The starting design was a 90-residue minibinder that sat with its second and third helices, and the loop after the third, against a largely helical patch of an anti-sigma factor antagonist from an unclassified Streptomyces. Nothing here was tested at the bench: the structures and all the effects on binding are model predictions.

Target sequence: MPDPFHTSVTTDPGGDAVLTVSGELDIVTGEELRSRLRTALDRSHTVLLDLSGVTFLDCSGLRVLLWARRQAAAEDVRLLLHAPSPAVDKILRATRLETAFTLCAPSPATAHPLLPASG

Starting binder: MRRRKRKELEYFLEKFEKIVELFKGSDDKKKEKYVNAFLYLLVELNKKLPEYSFDKHLLKLLEDDDLDKLFSLMKDIIKSVKKEIKKLKQ

Backbone model:
Amino acid sequence: MPDPFHTSVTTDPGGDAVLTVSGELDIVTGEELRSRLRTALDRSHTVLLDLSGVTFLDCSGLRVLLWARRQAAAEDVRLLLHAPSPAVDKILRATRLETAFTLCAPSPATAHPLLPASG
Amino acid sequence: MRRRKRKELEYFLEKFEKIVELFKGSDDKKKEKYVNAFLYLLVELNKKLPEYSFDKHLLKLLEDDDLDKLFSLMKDIIKSVKKEIKKLKQ
Repeated sequence: MPDPFHTSVTTDPGGDAVLTVSGELDIVTGEELRSRLRTALDRSHTVLLDLSGVTFLDCSGLRVLLWARRQAAAEDVRLLLHAPSPAVDKILRATRLETAFTLCAPSPATAHPLLPASG
Repeated sequence: MRRRKRKELEYFLEKFEKIVELFKGSDDKKKEKYVNAFLYLLVELNKKLPEYSFDKHLLKLLEDDDLDKLFSLMKDIIKSVKKEIKKLKQ
């Protein structure tokens, strides 16, 4: 059973935002994501975009992410991607954009949430 | 090999042209849908025929928000594909 598209925003008092996205990113849901990102980028110093729940991403969704990167740079906001799902990784590889985004800084103390505990 | 490459390019050309015609006849919401479909096909073309790298065109389509510029870029890509098909018919 496919998961419905969902976004949620958590802001902290320091002006950081975590925008969590799950489900399918297509032309319709991508427009909703763009609206949420515009608000977060306008009101935050750092936006962490959690993509771990994204089950499908097409080029329309990717265009929203690239737009967000440009907006963040123009507004001096830090945009970080967290935990790209396999669907996100697939399109980033297919478009040769796997290094285009700043990933959430992995700390050795926090371990990788999507990787096995030890390797 | 030239015949197989030509047939592959003709397949993509037919799809690209159909998408552009649908783009032209649609409202702005649907235009974004057709840009996405065009982008998907361009990614598939790059994978199947990597010698015809469209990396710069792909990046421009992914980054540009202006529908008129996107339309112009899609037409430029079609012209480039037609040019490559002509080279293979020689």

On the binder's second helix, E32 lay against target I27 and paired with R63, N36 hydrogen-bonded to the target's D58–S60 stretch, and L39 and V43 met target C59 and A94. On the third helix, D55 paired with target R96, L58 leaned on target T95, and L62 nestled among the target's C59, L62, R63, L66 and T95. The binder's acidic run from E63 to D65 faced target R63 and R69. Each mutant was made from the best binder so far, which I'll call the working design, and compared with it.

Following Y40F and L61Q, predicted binding to the target was reduced. Binder Y40, on the second helix, had only grazed target C59, while L61, on the third, had a backbone hydrogen bond to target R63. The mutant could not be placed reliably, so there were no new contacts to read. Glutamine may have cost the binder some hydrophobic support, but the effect could not be separated from that of the lost tyrosine hydroxyl. Neither edit was kept.

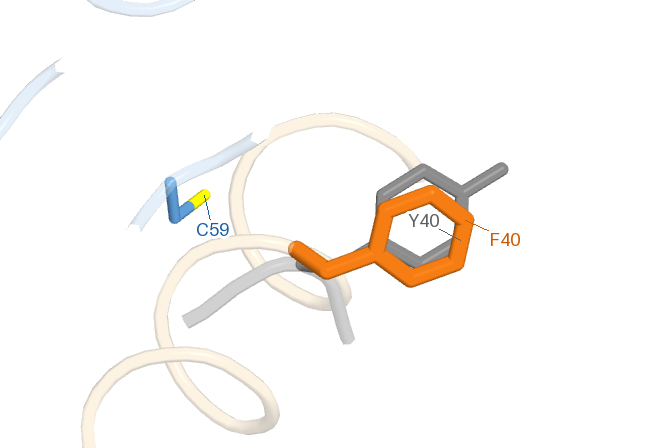
Y40F beside target C59, with the old side chain in gray, the new one in orange and the target in blue. Dashes in these pictures mark polar contacts in a single prediction; some don't hold up in repeat predictions, and the text doesn't count them.

Introduced into the binder, N36R gave a predicted affinity that was compromised. The asparagine had fitted closely against target D58, C59 and S60, hydrogen-bonding to the first and to the backbone of the other two. Arginine might seem a natural partner for D58, but no trustworthy complex emerged. It was probably too long for so close an approach, and N36 stayed.

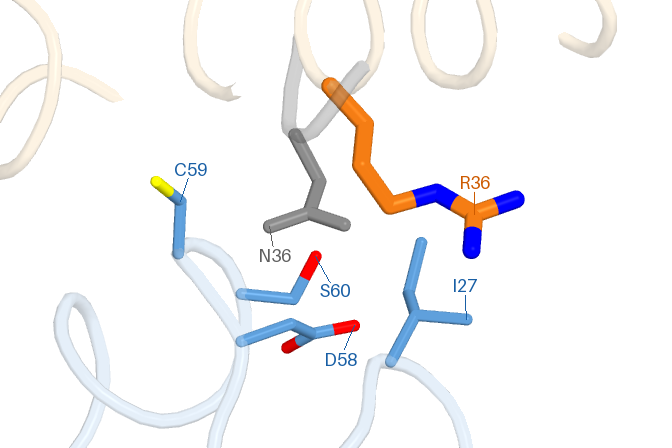
N36R with target I27, D58, C59 and S60.

When V35I was applied, the modelled interaction with the target strengthened. The valine, on the second helix, had no consistent partner, whereas isoleucine just reached target R63. Binder E63 also picked up target L66, while N36 lost its snug contact with target C59. The extra methyl group may have helped cover the aliphatic stem of the arginine and nudged the fit. This became the working design.

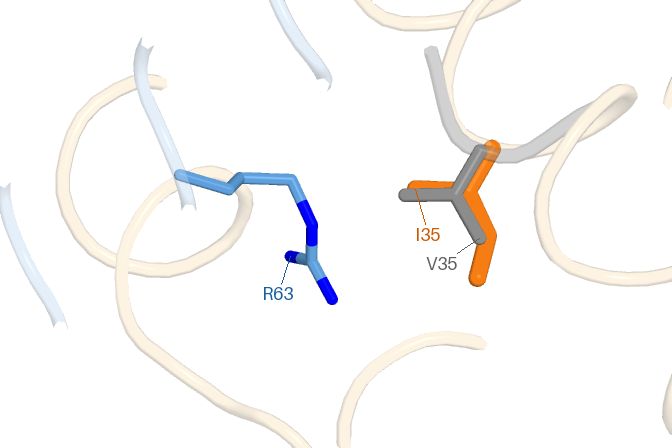
V35I next to target R63.

The predicted binding of the N36F and D65E mutant fell far short of the working design's. Binder N36 had still been hydrogen-bonding to target D58, C59 and S60, and D65, in the loop, had been pairing with target R63 and R70. The mutant found no dependable placement. I suspected the phenyl ring, which is bulky and cannot replace those hydrogen bonds, more than the lengthened acid, though the pair did not isolate it. Both edits were dropped.

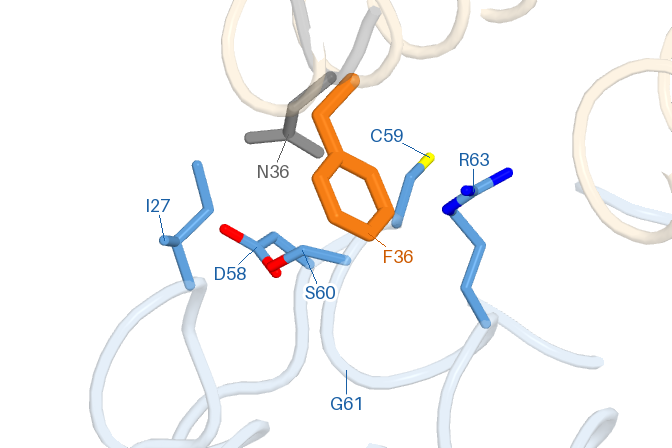
N36F, overlaid on the earlier design's pose, with target I27, D58, C59, S60, G61 and R63.

L59M with D64I was predicted to leave the binder about as able to bind as before. On the third helix, methionine made fuller contact with target L97 than leucine had, but binder L62 lost touch with target C59. In the loop, I64 retained the hydrogen bond from D64 to target R63, which makes sense for a bond made through the backbone. Gains and losses may have cancelled, and the working design stood.

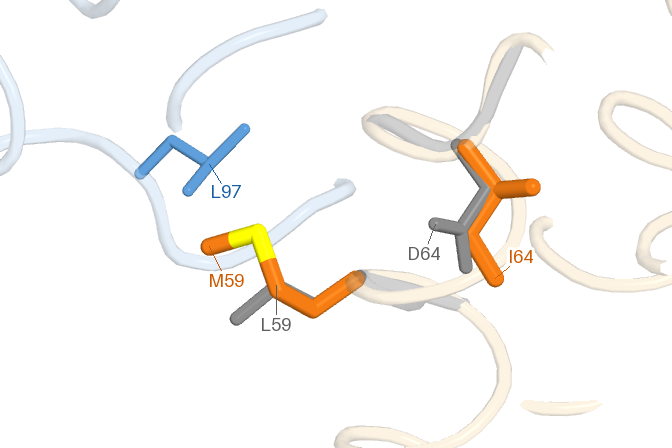
L59M and D64I, with target L97.

D55E, within the binding region, had a roughly neutral influence on predicted binding. The aspartate had rested against target R96 and formed a salt bridge with it, while the longer glutamate only brushed that arginine. Losing the bridge so cheaply suggested that it contributed little, as is common for exposed ion pairs. D55 was retained.

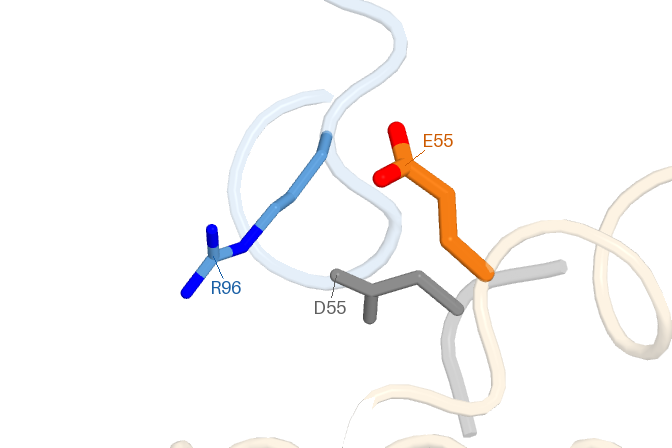
D55E beside target R96.

Following Y40W, computed binding was essentially unaltered. Where tyrosine had skimmed target C59, the larger indole settled against both C59 and I91. There was evidently room for a big ring, but the added nonpolar contact brought no clear benefit, and the edit was not carried forward.

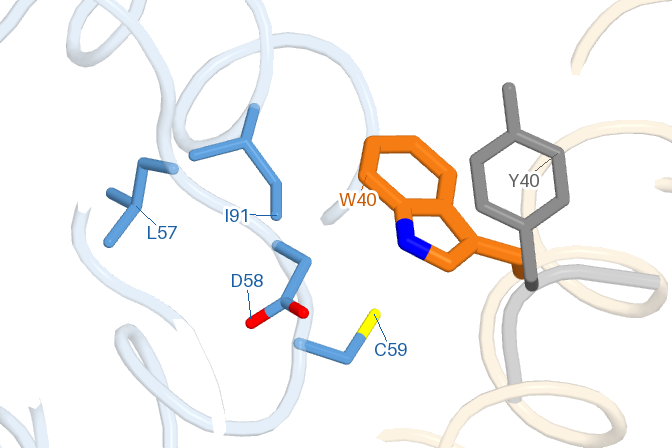
Y40W with target L57, D58, C59 and I91.

Introduced into the third helix, L62K gave a predicted affinity that was severely compromised. This leucine had filled the patch formed by the target's C59, L62, R63, L66 and T95, and with lysine the binder had no convincing position on the target. The likely reason was that a charged amine would have to shed its water in a mostly nonpolar site, right beside an arginine. The leucine stayed.

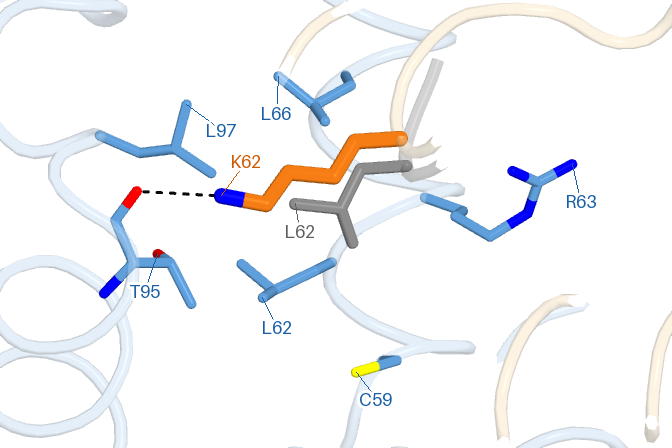
Binder L62K among target C59, L62, R63, L66, T95 and L97.

When Y40K and D65E were applied together, the interaction with the target was predicted to strengthen. Lysine grazed target C59 much as tyrosine had. Glutamate preserved the salt bridges to target R63 and R70 and added one to R34, and binder N36 drew closer to target S60. A longer acid reaching further into the arginine cluster was a plausible explanation, although neither edit was tried alone. Both went into the working design, alongside V35I.

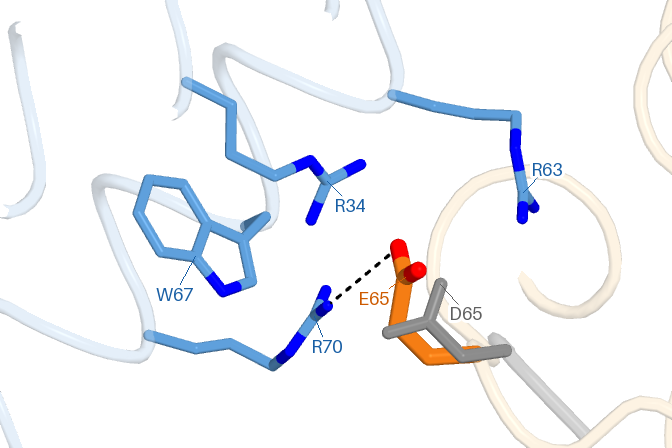
D65E with target R34, R63, W67 and R70.

In the model, the L39V and L59F mutant underperformed the working design. Binder L39 had spanned target C59 and R63, and the shorter valine reached only C59. Phenylalanine made firmer contact with target L97, binder N36 regained target C59, and binder L62 added a backbone hydrogen bond to target R63, yet these gains did not compensate. Uncovering the arginine's stem may have been the cost, though the new ring could also have been responsible. Neither edit was adopted.

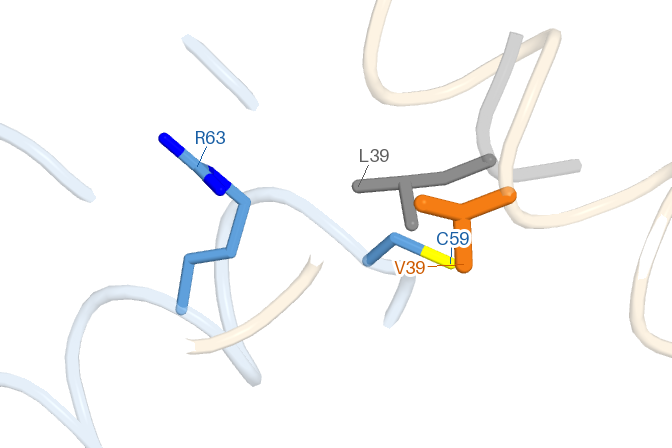
L39V with target C59 and R63.

N36G with K40D was predicted to leave the binder far better able to bind the target. Glycine gave up the asparagine's hydrogen bonds to target D58 and S60 and made only light contact with C59 and S60. One helical turn along, aspartate moved in against target C59 and hydrogen-bonded to its backbone, despite lying near the like charge of target D58.

Target C59 sits at the start of a helix, where exposed backbone NH groups welcome a carboxylate. My reading was that glycine cleared space and let the aspartate cap that helix, but the credit belonged to the pair. Both edits were kept, so the working design now carried I35, G36, D40 and E65.

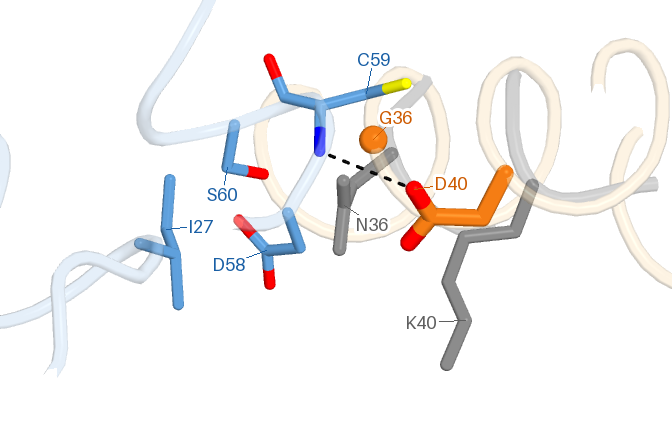
N36G and K40D with target I27, D58, C59 and S60.

N46M, on the binder's second helix, had little influence either way on predicted binding. Asparagine had no lasting contact with the target, and methionine only just reached target A94. A glancing touch at the rim probably buried too little surface to matter, and the working design was unchanged.

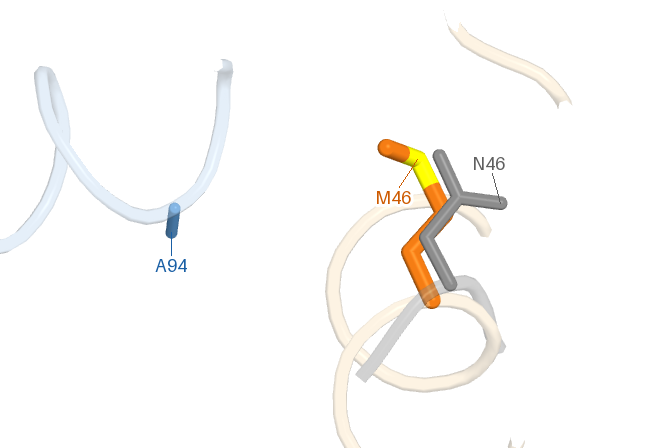
N46M near target A94.

Following V20F and N46M, modelled binding was about the same. Position 20, on the binder's first helix, did not engage the target as either valine or phenylalanine, and this time M46 made no persistent contact either. Binder E32 gained contact with target I27, without evident benefit. Both edited positions appeared to lie outside the useful interface, and the edits were set aside.

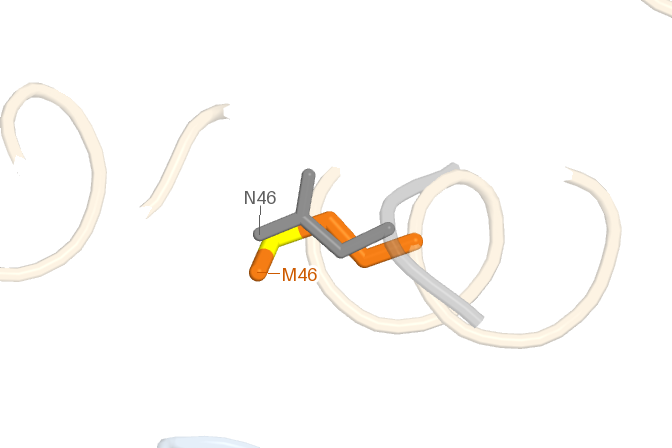
N46M, with no target residue near enough to be drawn.

Introduced together, G36A and D40K gave a computed affinity that was greatly compromised. Alanine pressed against target S60, while lysine lost the aspartate's backbone hydrogen bond to target C59 and merely skimmed that residue. Binder E32 again picked up target I27. Removing the like charge near target D58 had clearly not been enough to offset the rest. The result fitted the capping idea, but could not distinguish crowding by the methyl group from loss of the carboxylate. G36 and D40 remained.

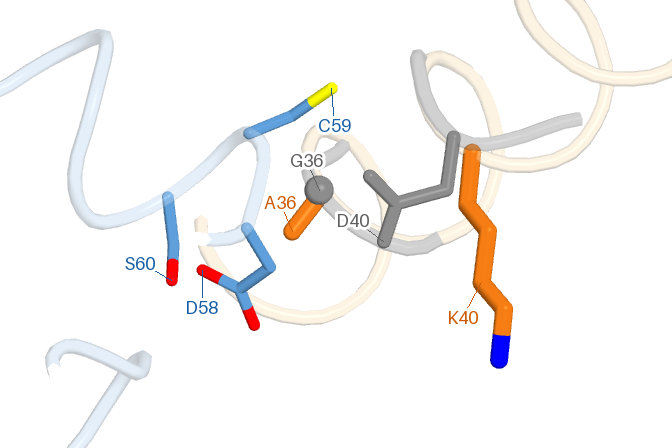
D40K and G36A with target D58, C59 and S60.

When L62K was applied to this newer working design, predicted binding again weakened sharply. The leucine had been seated against the target's C59, L62, L66 and T95, and the lysine mutant once more had no credible docked arrangement. The gains made elsewhere apparently could not make up for a charge in this nonpolar patch, so the edit was discarded.

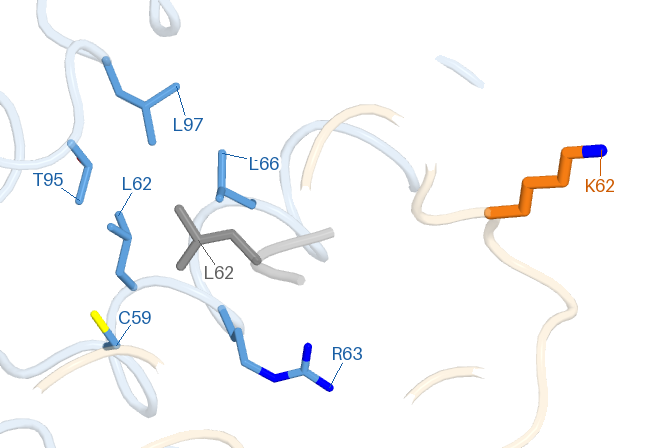
Binder L62K, superimposed on the earlier design's pose, with target C59, L62, R63, L66, T95 and L97.

The predicted binding of the N46M and L61I mutant roughly paralleled that of the working design. Methionine again brushed target A94, where asparagine had made no regular contact. Isoleucine preserved the backbone hydrogen bond from position 61 to target R63, as one might expect of a conservative swap. Neither edit was taken up.

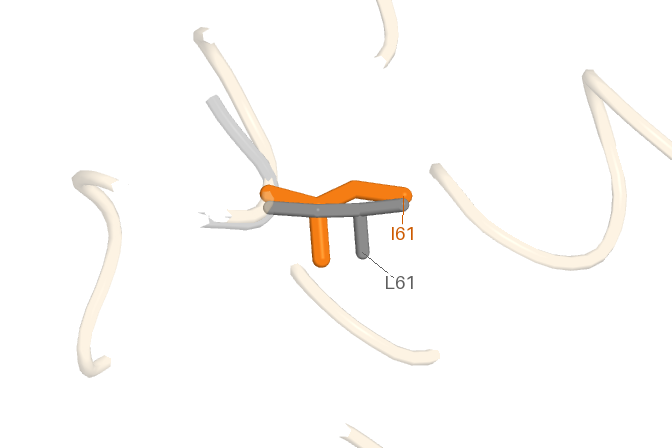
L61I, with no target residue close enough to appear.

The best design overall was therefore the one reached with N36G and K40D. Relative to the start it carried V35I, N36G, Y40D and D65E, and it was predicted to bind far better, with a confidently modelled interface.

Final binder: MRRRKRKELEYFLEKFEKIVELFKGSDDKKKEKYIGAFLDLLVELNKKLPEYSFDKHLLKLLEDEDLDKLFSLMKDIIKSVKKEIKKLKQ

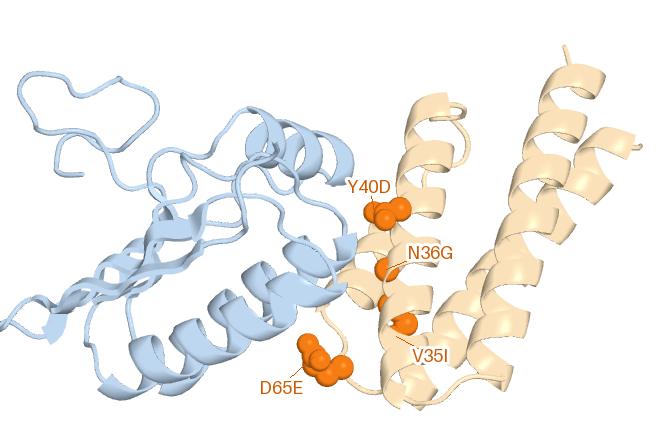
The whole final complex, with the target in pale blue, the binder in pale orange and the side chains that differ from the start as orange spheres.

For this target, the predictions favored a leucine anchor at binder position 62, seated against the target's C59, L62, L66 and T95, with I35 and L39 lying along target R63. They favored glycine at binder position 36 together with aspartate at 40, hydrogen-bonded to the backbone of target C59. They also favored acids facing the target's arginines: in the final model, binder E32 paired with R63, E63 with R69, and E65 with R34 and R70, although only position 65 of these was varied.

The predictions argued against lysine at binder position 62, large side chains at 36, the A36 and K40 combination, and V39 together with F59. They showed little to gain from extra hydrophobic bulk at binder positions 20, 40, 46 or 59, or from a longer acid at 55.